Designing a minibinder against a bacterial ArsR family regulator

The site on this ArsR family transcriptional regulator posed a problem of mixed chemistry: leucines, aromatic rings and a cysteine lay among charged side chains, and an 80-residue minibinder had to accommodate both kinds of surface. All structures and changes in binding described here were computed, and none was measured.

Target sequence: MAKDLLNILKCLCDENRLRMLCLLRKKPLFVCEIESILKMNQSNVSKHLAKLKDNEIINSEKESQFVKYIINEEIIKKYPFINDIIEEALKFEKCKKDMEILNSIKSSGIFICKTKK

Starting binder: NRRIIIRMLMKELEELLSEFLDDFMKKKNKNNDDDDDDDDDDDDDNNKLSASDIEIIKIVIKFVKKYYKYKIEKVRKEAQ

Co-folded model of the target and the binder:
Amino acid sequence: MAKDLLNILKCLCDENRLRMLCLLRKKPLFVCEIESILKMNQSNVSKHLAKLKDNEIINSEKESQFVKYIINEEIIKKYPFINDIIEEALKFEKCKKDMEILNSIKSSGIFICKTKK
Amino acid sequence: NRRIIIRMLMKELEELLSEFLDDFMKKKNKNNDDDDDDDDDDDDDNNKLSASDIEIIKIVIKFVKKYYKYKIEKVRKEAQ
């Protein structure tokens, strides 16, 4: 009945996925940008992003040869509490540090992805 | 009519929270807390429950309850 909602709640109950959502709430990002800010390897980041996408919390867009991730506004309309949870997560020290790094970076994102194998 | 809707929302919340909390009761059985900074490459699917995980669970429950309270109150107000 509420199985989709239950899966969304479980998906939100992870510190690293909330860190990713805090970043993506600010702006769409490439996987390599998320890797750099969170200091997590690509497979781990991609696994978490896949879970967020499978639960429709984020979407992907192809931009040239790279994939950019964005918040899915349709799921936010259906479940507004998701934004409230992200706002609360912004109070965590790790999320604050992630946002400081994001705000301080003048990178294009494409530059970072071009230097990765 | 509206009483039925409110009763359905209350039951839906109870079932949702029950299933959600059952997952954490299964994770509670993990006693070895070897979660240190050296394991930052670990994925979160290892079912390890940390102090930050508990705080996040509380936040999620708080706002889901608030969301259902809002829906129920909206139905009650329309009955006025």
């Amino acid at each position: 009945m509420a199985k989709d909602l239950l899966n969304i709640l479980k998906c939100l109950c992870d510190e690293n996925r909330l860190r990713m959502l805090c970043l993506l709430r600010k702006k769409p990002l490439f996987v390599c940008e998320i890797e750099s800010i969170l200091k997590m390897n690509q497979s781990n980041v991609s696994k978490h992003l896949a879970k967020l996408k499978d639960n429709e919390i984020i979407n992907s867009e192809k931009e040239s040869q790279f994939v950019k991730y964005i918040i899915n506004e349709e799921i936010i309309k259906k479940y507004p509490f998701i934004n409230d949870i992200i706002e609360e997560a912004l109070k965590f020290e790790k999320c604050k540090k992630d946002m400081e790094i994001l705000n301080s970076i003048k990178s294009s994102g494409i530059f970072i992805c071009k230097t990765k194998k | 009519n509206r009483r039925i809707i409110i009763r359905m929302l209350m039951k839906e919340l109870e079932e949702l929270l029950s299933e959600f909390l059952d997952d954490f009761m299964k994770k509670k059985n993990k006693n070895n807390d070897d979660d240190d900074d050296d394991d930052d490459d670990d994925d979160d699917d290892n079912n390890k429950l940390s102090a930050s995980d508990i705080e996040i669970i509380k936040i999620v429950i708080k706002f889901v309850k608030k969301y259902y309270k809002y829906k129920i109150e909206k139905v009650r107000k329309e009955a006025q």

The binder presented two helices, joined by a long acidic loop. The first lay along target Leu5, Leu6, Leu9, Lys10 and Cys13; the second ran from target Glu15 and Phe92 past Ile85 to Tyr79, Pro80 and Phe81. Each candidate was built on the reference, the best design so far, and compared with it. Replacements always name binder residues.

1. Asp44Ala replaced a loop residue that had no lasting contact with the target. Predicted binding was essentially unchanged, and the starting design remained the reference. Alanine found no partner either, although binder Tyr67 lost touch with target Pro80.

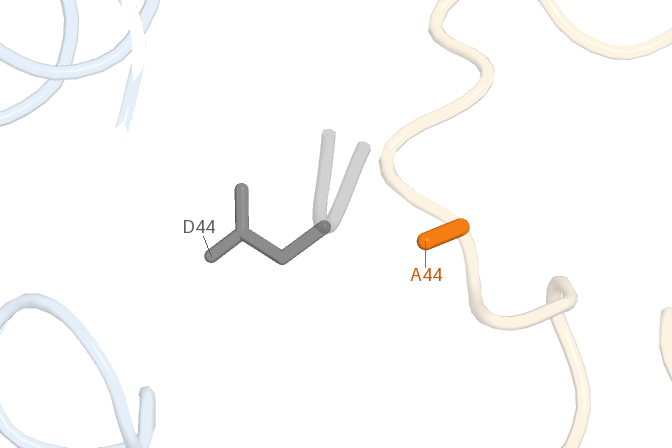
Asp44Ala, with the old binder overlaid on the new pose and no target residue near enough to draw; close-ups show old side chains in gray, new ones in orange and target residues in blue. These views use one predicted model apiece and draw its polar contacts as dashes; the text counts only contacts that most of the models share.

2. Phe24Val shrank a first-helix side chain that rested against target Cys13. The modelled interface improved, and this became the reference. Valine only grazed the cysteine, which now met binder Ile57 instead of Val60. Removing the ring may have let the helices settle differently around it.

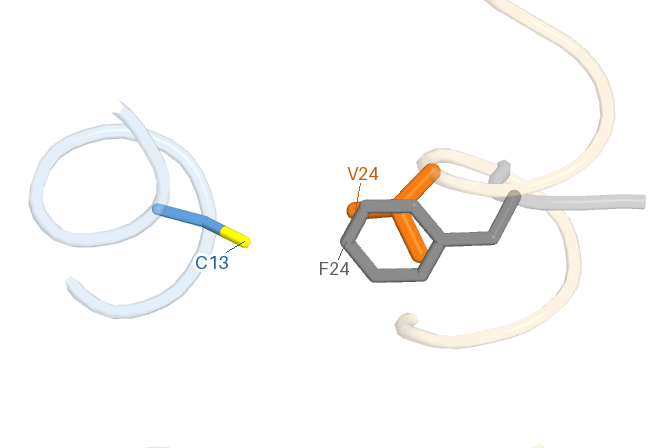
Phe24Val beside target Cys13.

3. Ile56Leu altered a second-helix residue touching target Cys13, Glu15, Leu18 and Phe92. It scored level with the reference and was not kept. Leucine exchanged Leu18 for target Asp14, apparently an even trade.

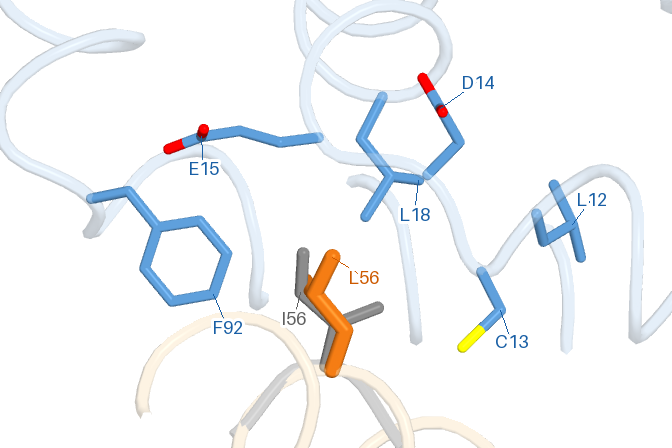
Ile56Leu among target Leu12, Cys13, Asp14, Glu15, Leu18 and Phe92.

4. Glu12Met+Asp23Ile+Asp39Leu removed three carboxylates. In the first helix, Glu12 brushed target Met1 and Asp23 formed a salt bridge with target Lys10; Asp39 lay free in the loop. By the model, this candidate was far less likely to bind. Met12 and Leu39 had no partners, while Ile23 touched target Leu6 and Lys10 and binder Phe20 lost that lysine. The missing salt bridge was a plausible cause, but it was not tested alone.

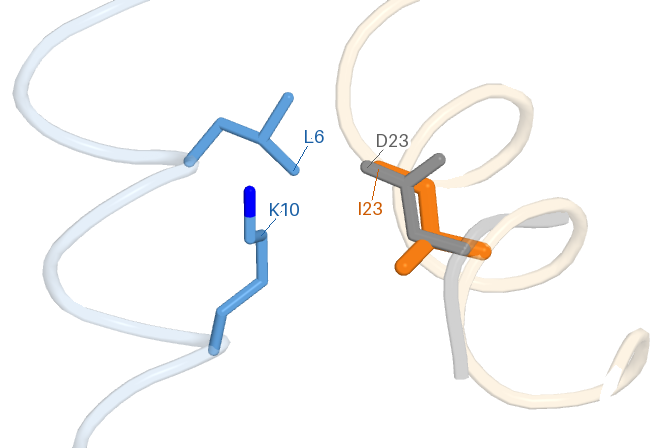
Asp23Ile with target Leu6 and Lys10.

5. Asp39Glu+Phe63His+Lys71Arg changed two residues without steady contacts, plus the second-helix ring lying on target Asp84, Ile85 and Glu88. The score hardly moved, and the reference stood. Histidine retained Asp84 and Ile85 and hydrogen-bonded to Glu88, which also gained a salt bridge from binder Lys62. Polar interactions may have offset the loss of hydrophobic surface at this acidic edge.

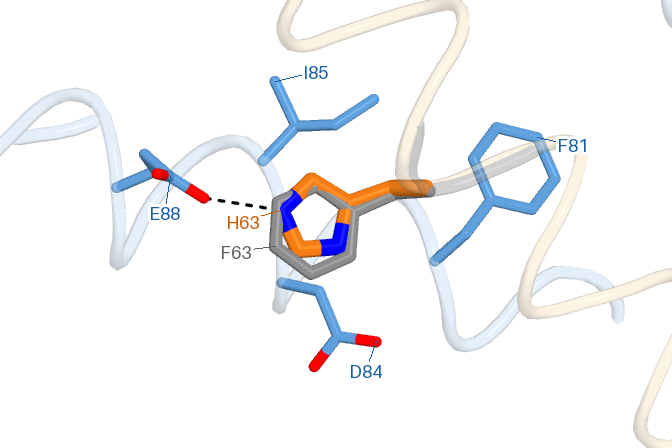
Phe63His with target Phe81, Asp84, Ile85 and Glu88.

6. Asp41Asn neutralized a loop residue that stood clear of the target. The prediction was much the same, so it was not adopted. Asparagine was equally unengaged.

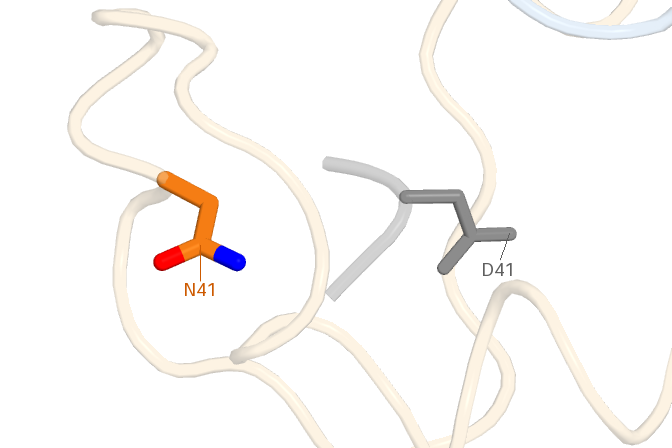
Asp41Asn, with the old binder overlaid on the new pose and no target residue close enough to draw.

7. Glu19Met replaced a first-helix acid leaning on target Leu6. The modelled interface neither improved nor deteriorated, and glutamate stayed. Methionine touched the same leucine, suggesting that either side chain's carbon atoms could serve.

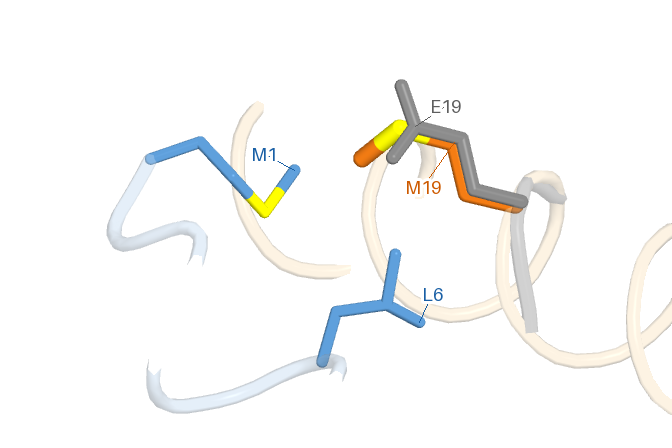
Glu19Met near target Met1 and Leu6.

8. Glu12Asn+Asp43Ser+Tyr67Phe involved the glutamate skimming target Met1, a loop aspartate that had by now lost its initial salt bridge to target Lys47, and a second-helix tyrosine. That tyrosine covered target Tyr79, Pro80 and Phe81 and hydrogen-bonded to the backbone of target Lys78. The candidate scored on a par with the reference and was set aside. Asn12 and Ser43 made no steady contact. Phenylalanine kept the ring contacts without the hydrogen bond, so the hydroxyl seemed dispensable.

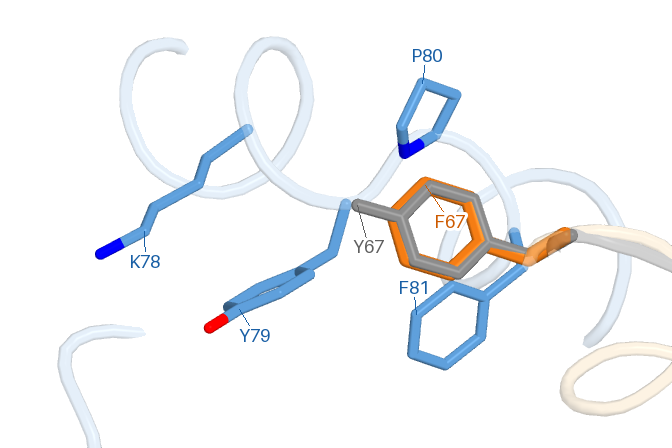
Tyr67Phe against target Lys78, Tyr79, Pro80 and Phe81.

9. Tyr68His changed a second-helix residue in contact with target Leu5. It was predicted to diminish binding sharply. Histidine no longer held the leucine, probably because its smaller, more polar ring covered that nonpolar surface poorly.

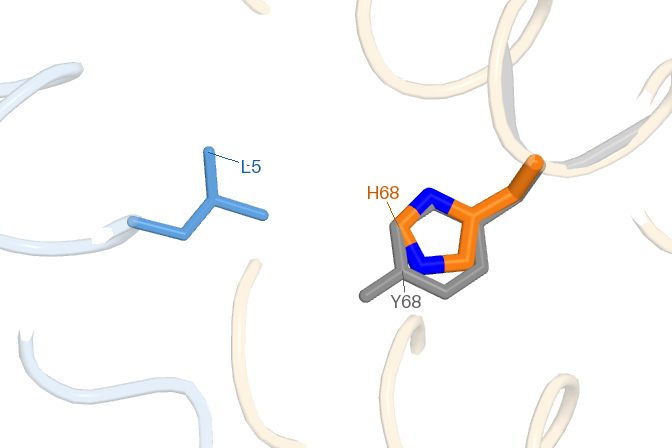
Tyr68His beside target Leu5.

10. Val64Tyr enlarged a second-helix side chain seated between target Leu9 and Phe81. The result was greatly inferior by the score. Tyrosine kept Leu9 but traded Phe81 for target Leu5, and the binder shifted, bringing its Leu16 onto target Ala2. The ring was presumably too large for the space.

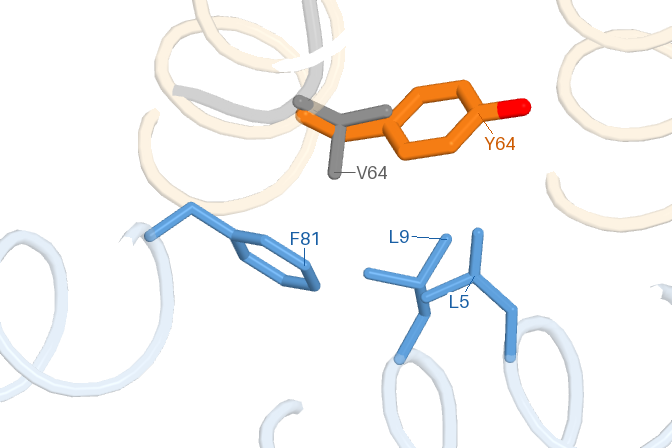
Val64Tyr with target Leu5, Leu9 and Phe81.

11. Phe20Leu+Glu55Asp+Lys71Ser shortened the first-helix residue lying across target Leu9, Lys10 and Cys13, a second-helix glutamate touching target Phe92, and an unengaged lysine. The modelled interface deteriorated badly. Asp55 still reached Phe92 and Ser71 stayed free, but binder Leu20 had no steady contact. In the altered pose, binder Val60 gained target Leu12 and Cys13, while binder Leu16 lost Leu9 and Tyr67 lost its hydrogen bond. Loss of the phenyl ring was the likeliest cause, though not an isolated one.

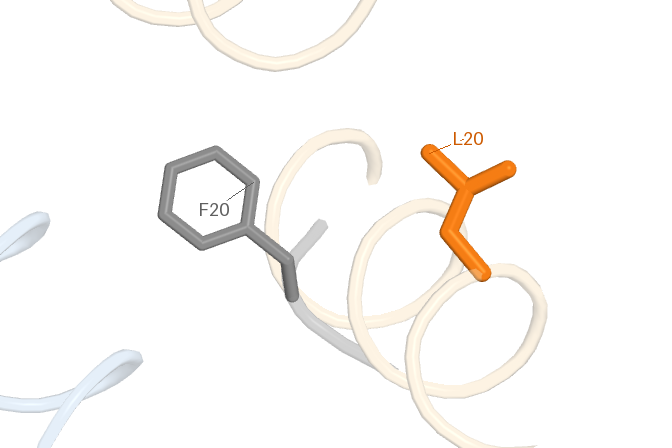
Phe20Leu, with the old binder overlaid on the new pose and no target residue within drawing range.

12. Ser52Lys+Val60Ile+Tyr67Trp enlarged three second-helix residues. Ser52 just reached target Glu15, Val60 touched target Leu9, and Tyr67 covered target Tyr79, Pro80 and Phe81 while bonding to the Lys78 backbone. The combination was predicted to boost binding and became the reference. Lys52 lay against Glu15 and target Phe92, Ile60 extended from Leu9 to target Leu12, Cys13 and Ile85, and Trp67 kept the ring contacts without the hydrogen bond. Fuller packing probably helped, but no single replacement could be credited.

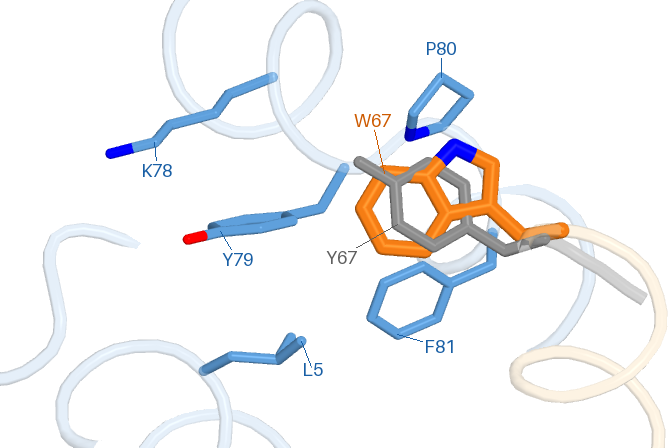
Tyr67Trp with target Leu5, Lys78, Tyr79, Pro80 and Phe81.

13. Phe20Arg put a positive charge in place of the ring spanning target Leu9, Lys10 and Cys13. This scored far below the reference. Arginine made no lasting contact and the binder moved: its Leu16 left target Leu5, Leu6 and Leu9, and its Met10 took up the latter two. As with leucine earlier, the site seemed to miss a broad nonpolar ring, and Lys10 may also have repelled the new charge.

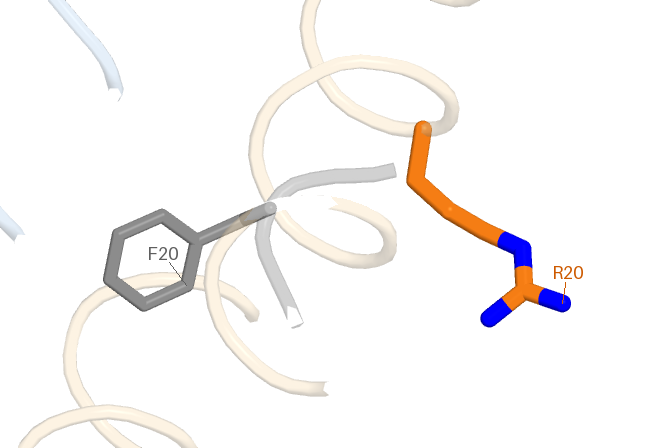
Phe20Arg, with the old binder overlaid on the new pose and no target residue near enough to show.

14. Val64Asn introduced an amide where valine met target Leu9 and Phe81. The model made this candidate much less likely to bind. It could not be placed reliably, so no new contacts could be read. Together with the tyrosine result, this suggested that the position needed to be both compact and nonpolar.

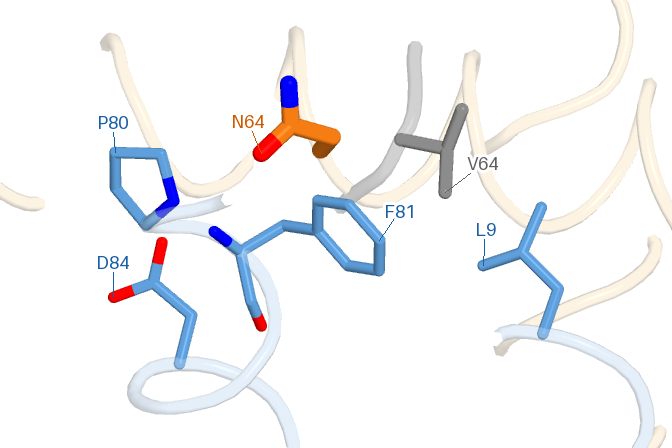
Val64Asn with target Leu9, Pro80, Phe81 and Asp84.

15. Val24Leu+Lys27Ala+Asp33Thr changed the valine, now resting on target Cys13, and two residues without steady contacts in the first helix and loop. Predicted binding held about even, leaving the reference in place. Leucine also met Cys13 and the others stayed free, so position 24 appeared to accept either aliphatic side chain.

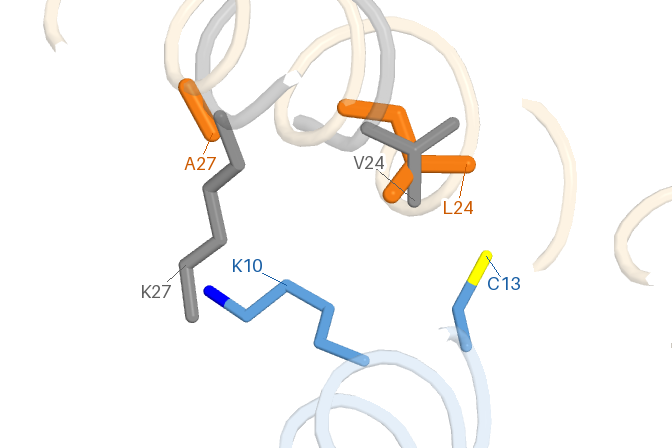
Val24Leu+Lys27Ala near target Lys10 and Cys13.

16. Leu16Lys+Glu19Tyr+Asp34Asn replaced the first-helix leucine nestled among target Leu5, Leu6 and Leu9, the glutamate on Leu6, and a free loop residue. The candidate was inferior by the score. Tyr19 kept Leu6 and Asn34 touched nothing, while Lys16 retained Leu5 but exchanged Leu6 and Leu9 for target Ala2. A charge amid leucines was the probable liability, although the other replacements may have contributed.

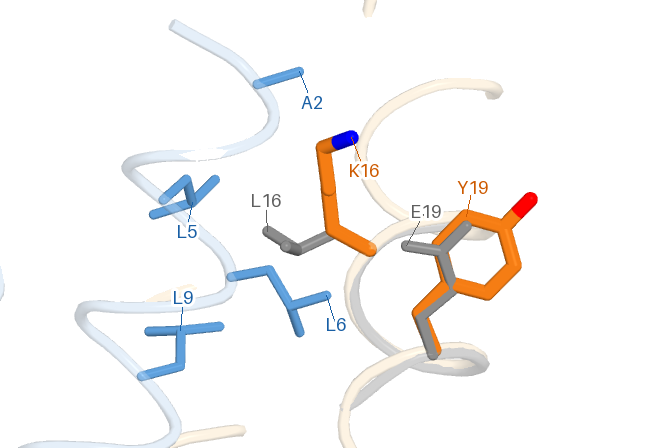
Leu16Lys+Glu19Tyr with target Ala2, Leu5, Leu6 and Leu9.

17. Lys52Arg swapped the basic residue lying against target Glu15 and Phe92. It scored about the same, and lysine was retained. Arginine kept both contacts and added a salt bridge to Glu15, so the contacts did not explain the lack of gain.

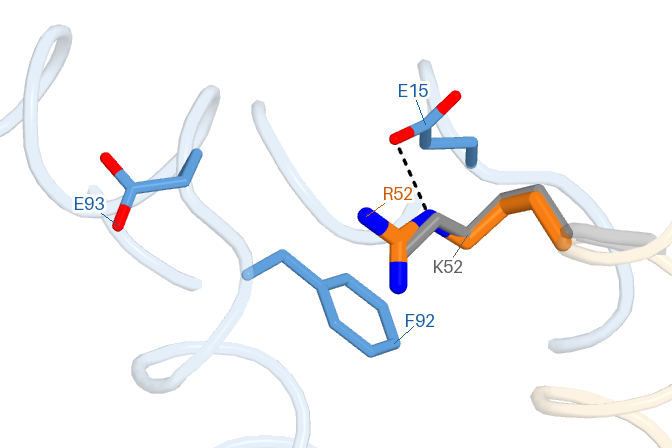
Lys52Arg with target Glu15, Phe92 and Glu93.

The best design was candidate 12, which carried Phe24Val+Ser52Lys+Val60Ile+Tyr67Trp. It scored far above the starting binder, and its interface was modelled with confidence.

Final binder: NRRIIIRMLMKELEELLSEFLDDVMKKKNKNNDDDDDDDDDDDDDNNKLSAKDIEIIKIIIKFVKKWYKYKIEKVRKEAQ

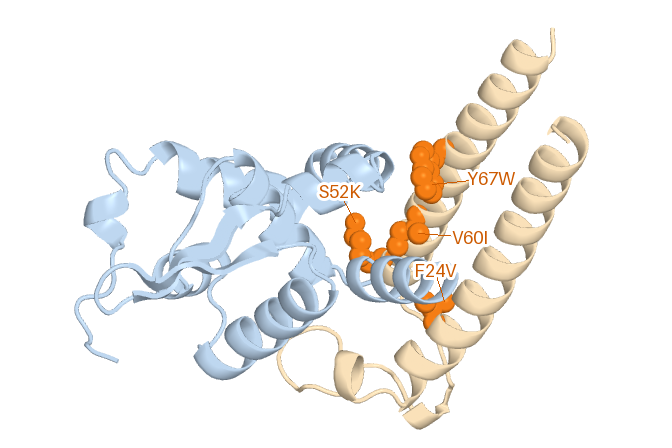
The final complex, with the target in pale blue, the binder in pale orange and side chains that differ from the start as orange spheres.

For this target, the predictions favored a well-fitted nonpolar core. The binder's first helix did best with leucine at 16 against the target's leucines, phenylalanine at 20 across target Leu9, Lys10 and Cys13, and an aliphatic residue at 24. The second helix did best with isoleucine or leucine at 56, compact valine at 64 between target Leu9 and Phe81, and tyrosine rather than histidine at 68. Isoleucine at 60, tryptophan at 67 over target Tyr79 to Phe81, and a long basic residue at 52 near target Glu15 were favored as a group.

At the rim, Asp23 seemed worth keeping opposite target Lys10, whereas extra polar bonds at 52 and 63 brought no evident predicted gain, and position 19 and the loop offered little. The predictions argued against bulk or polarity at 64, loss of the ring at 20 and, less certainly, charge at 16.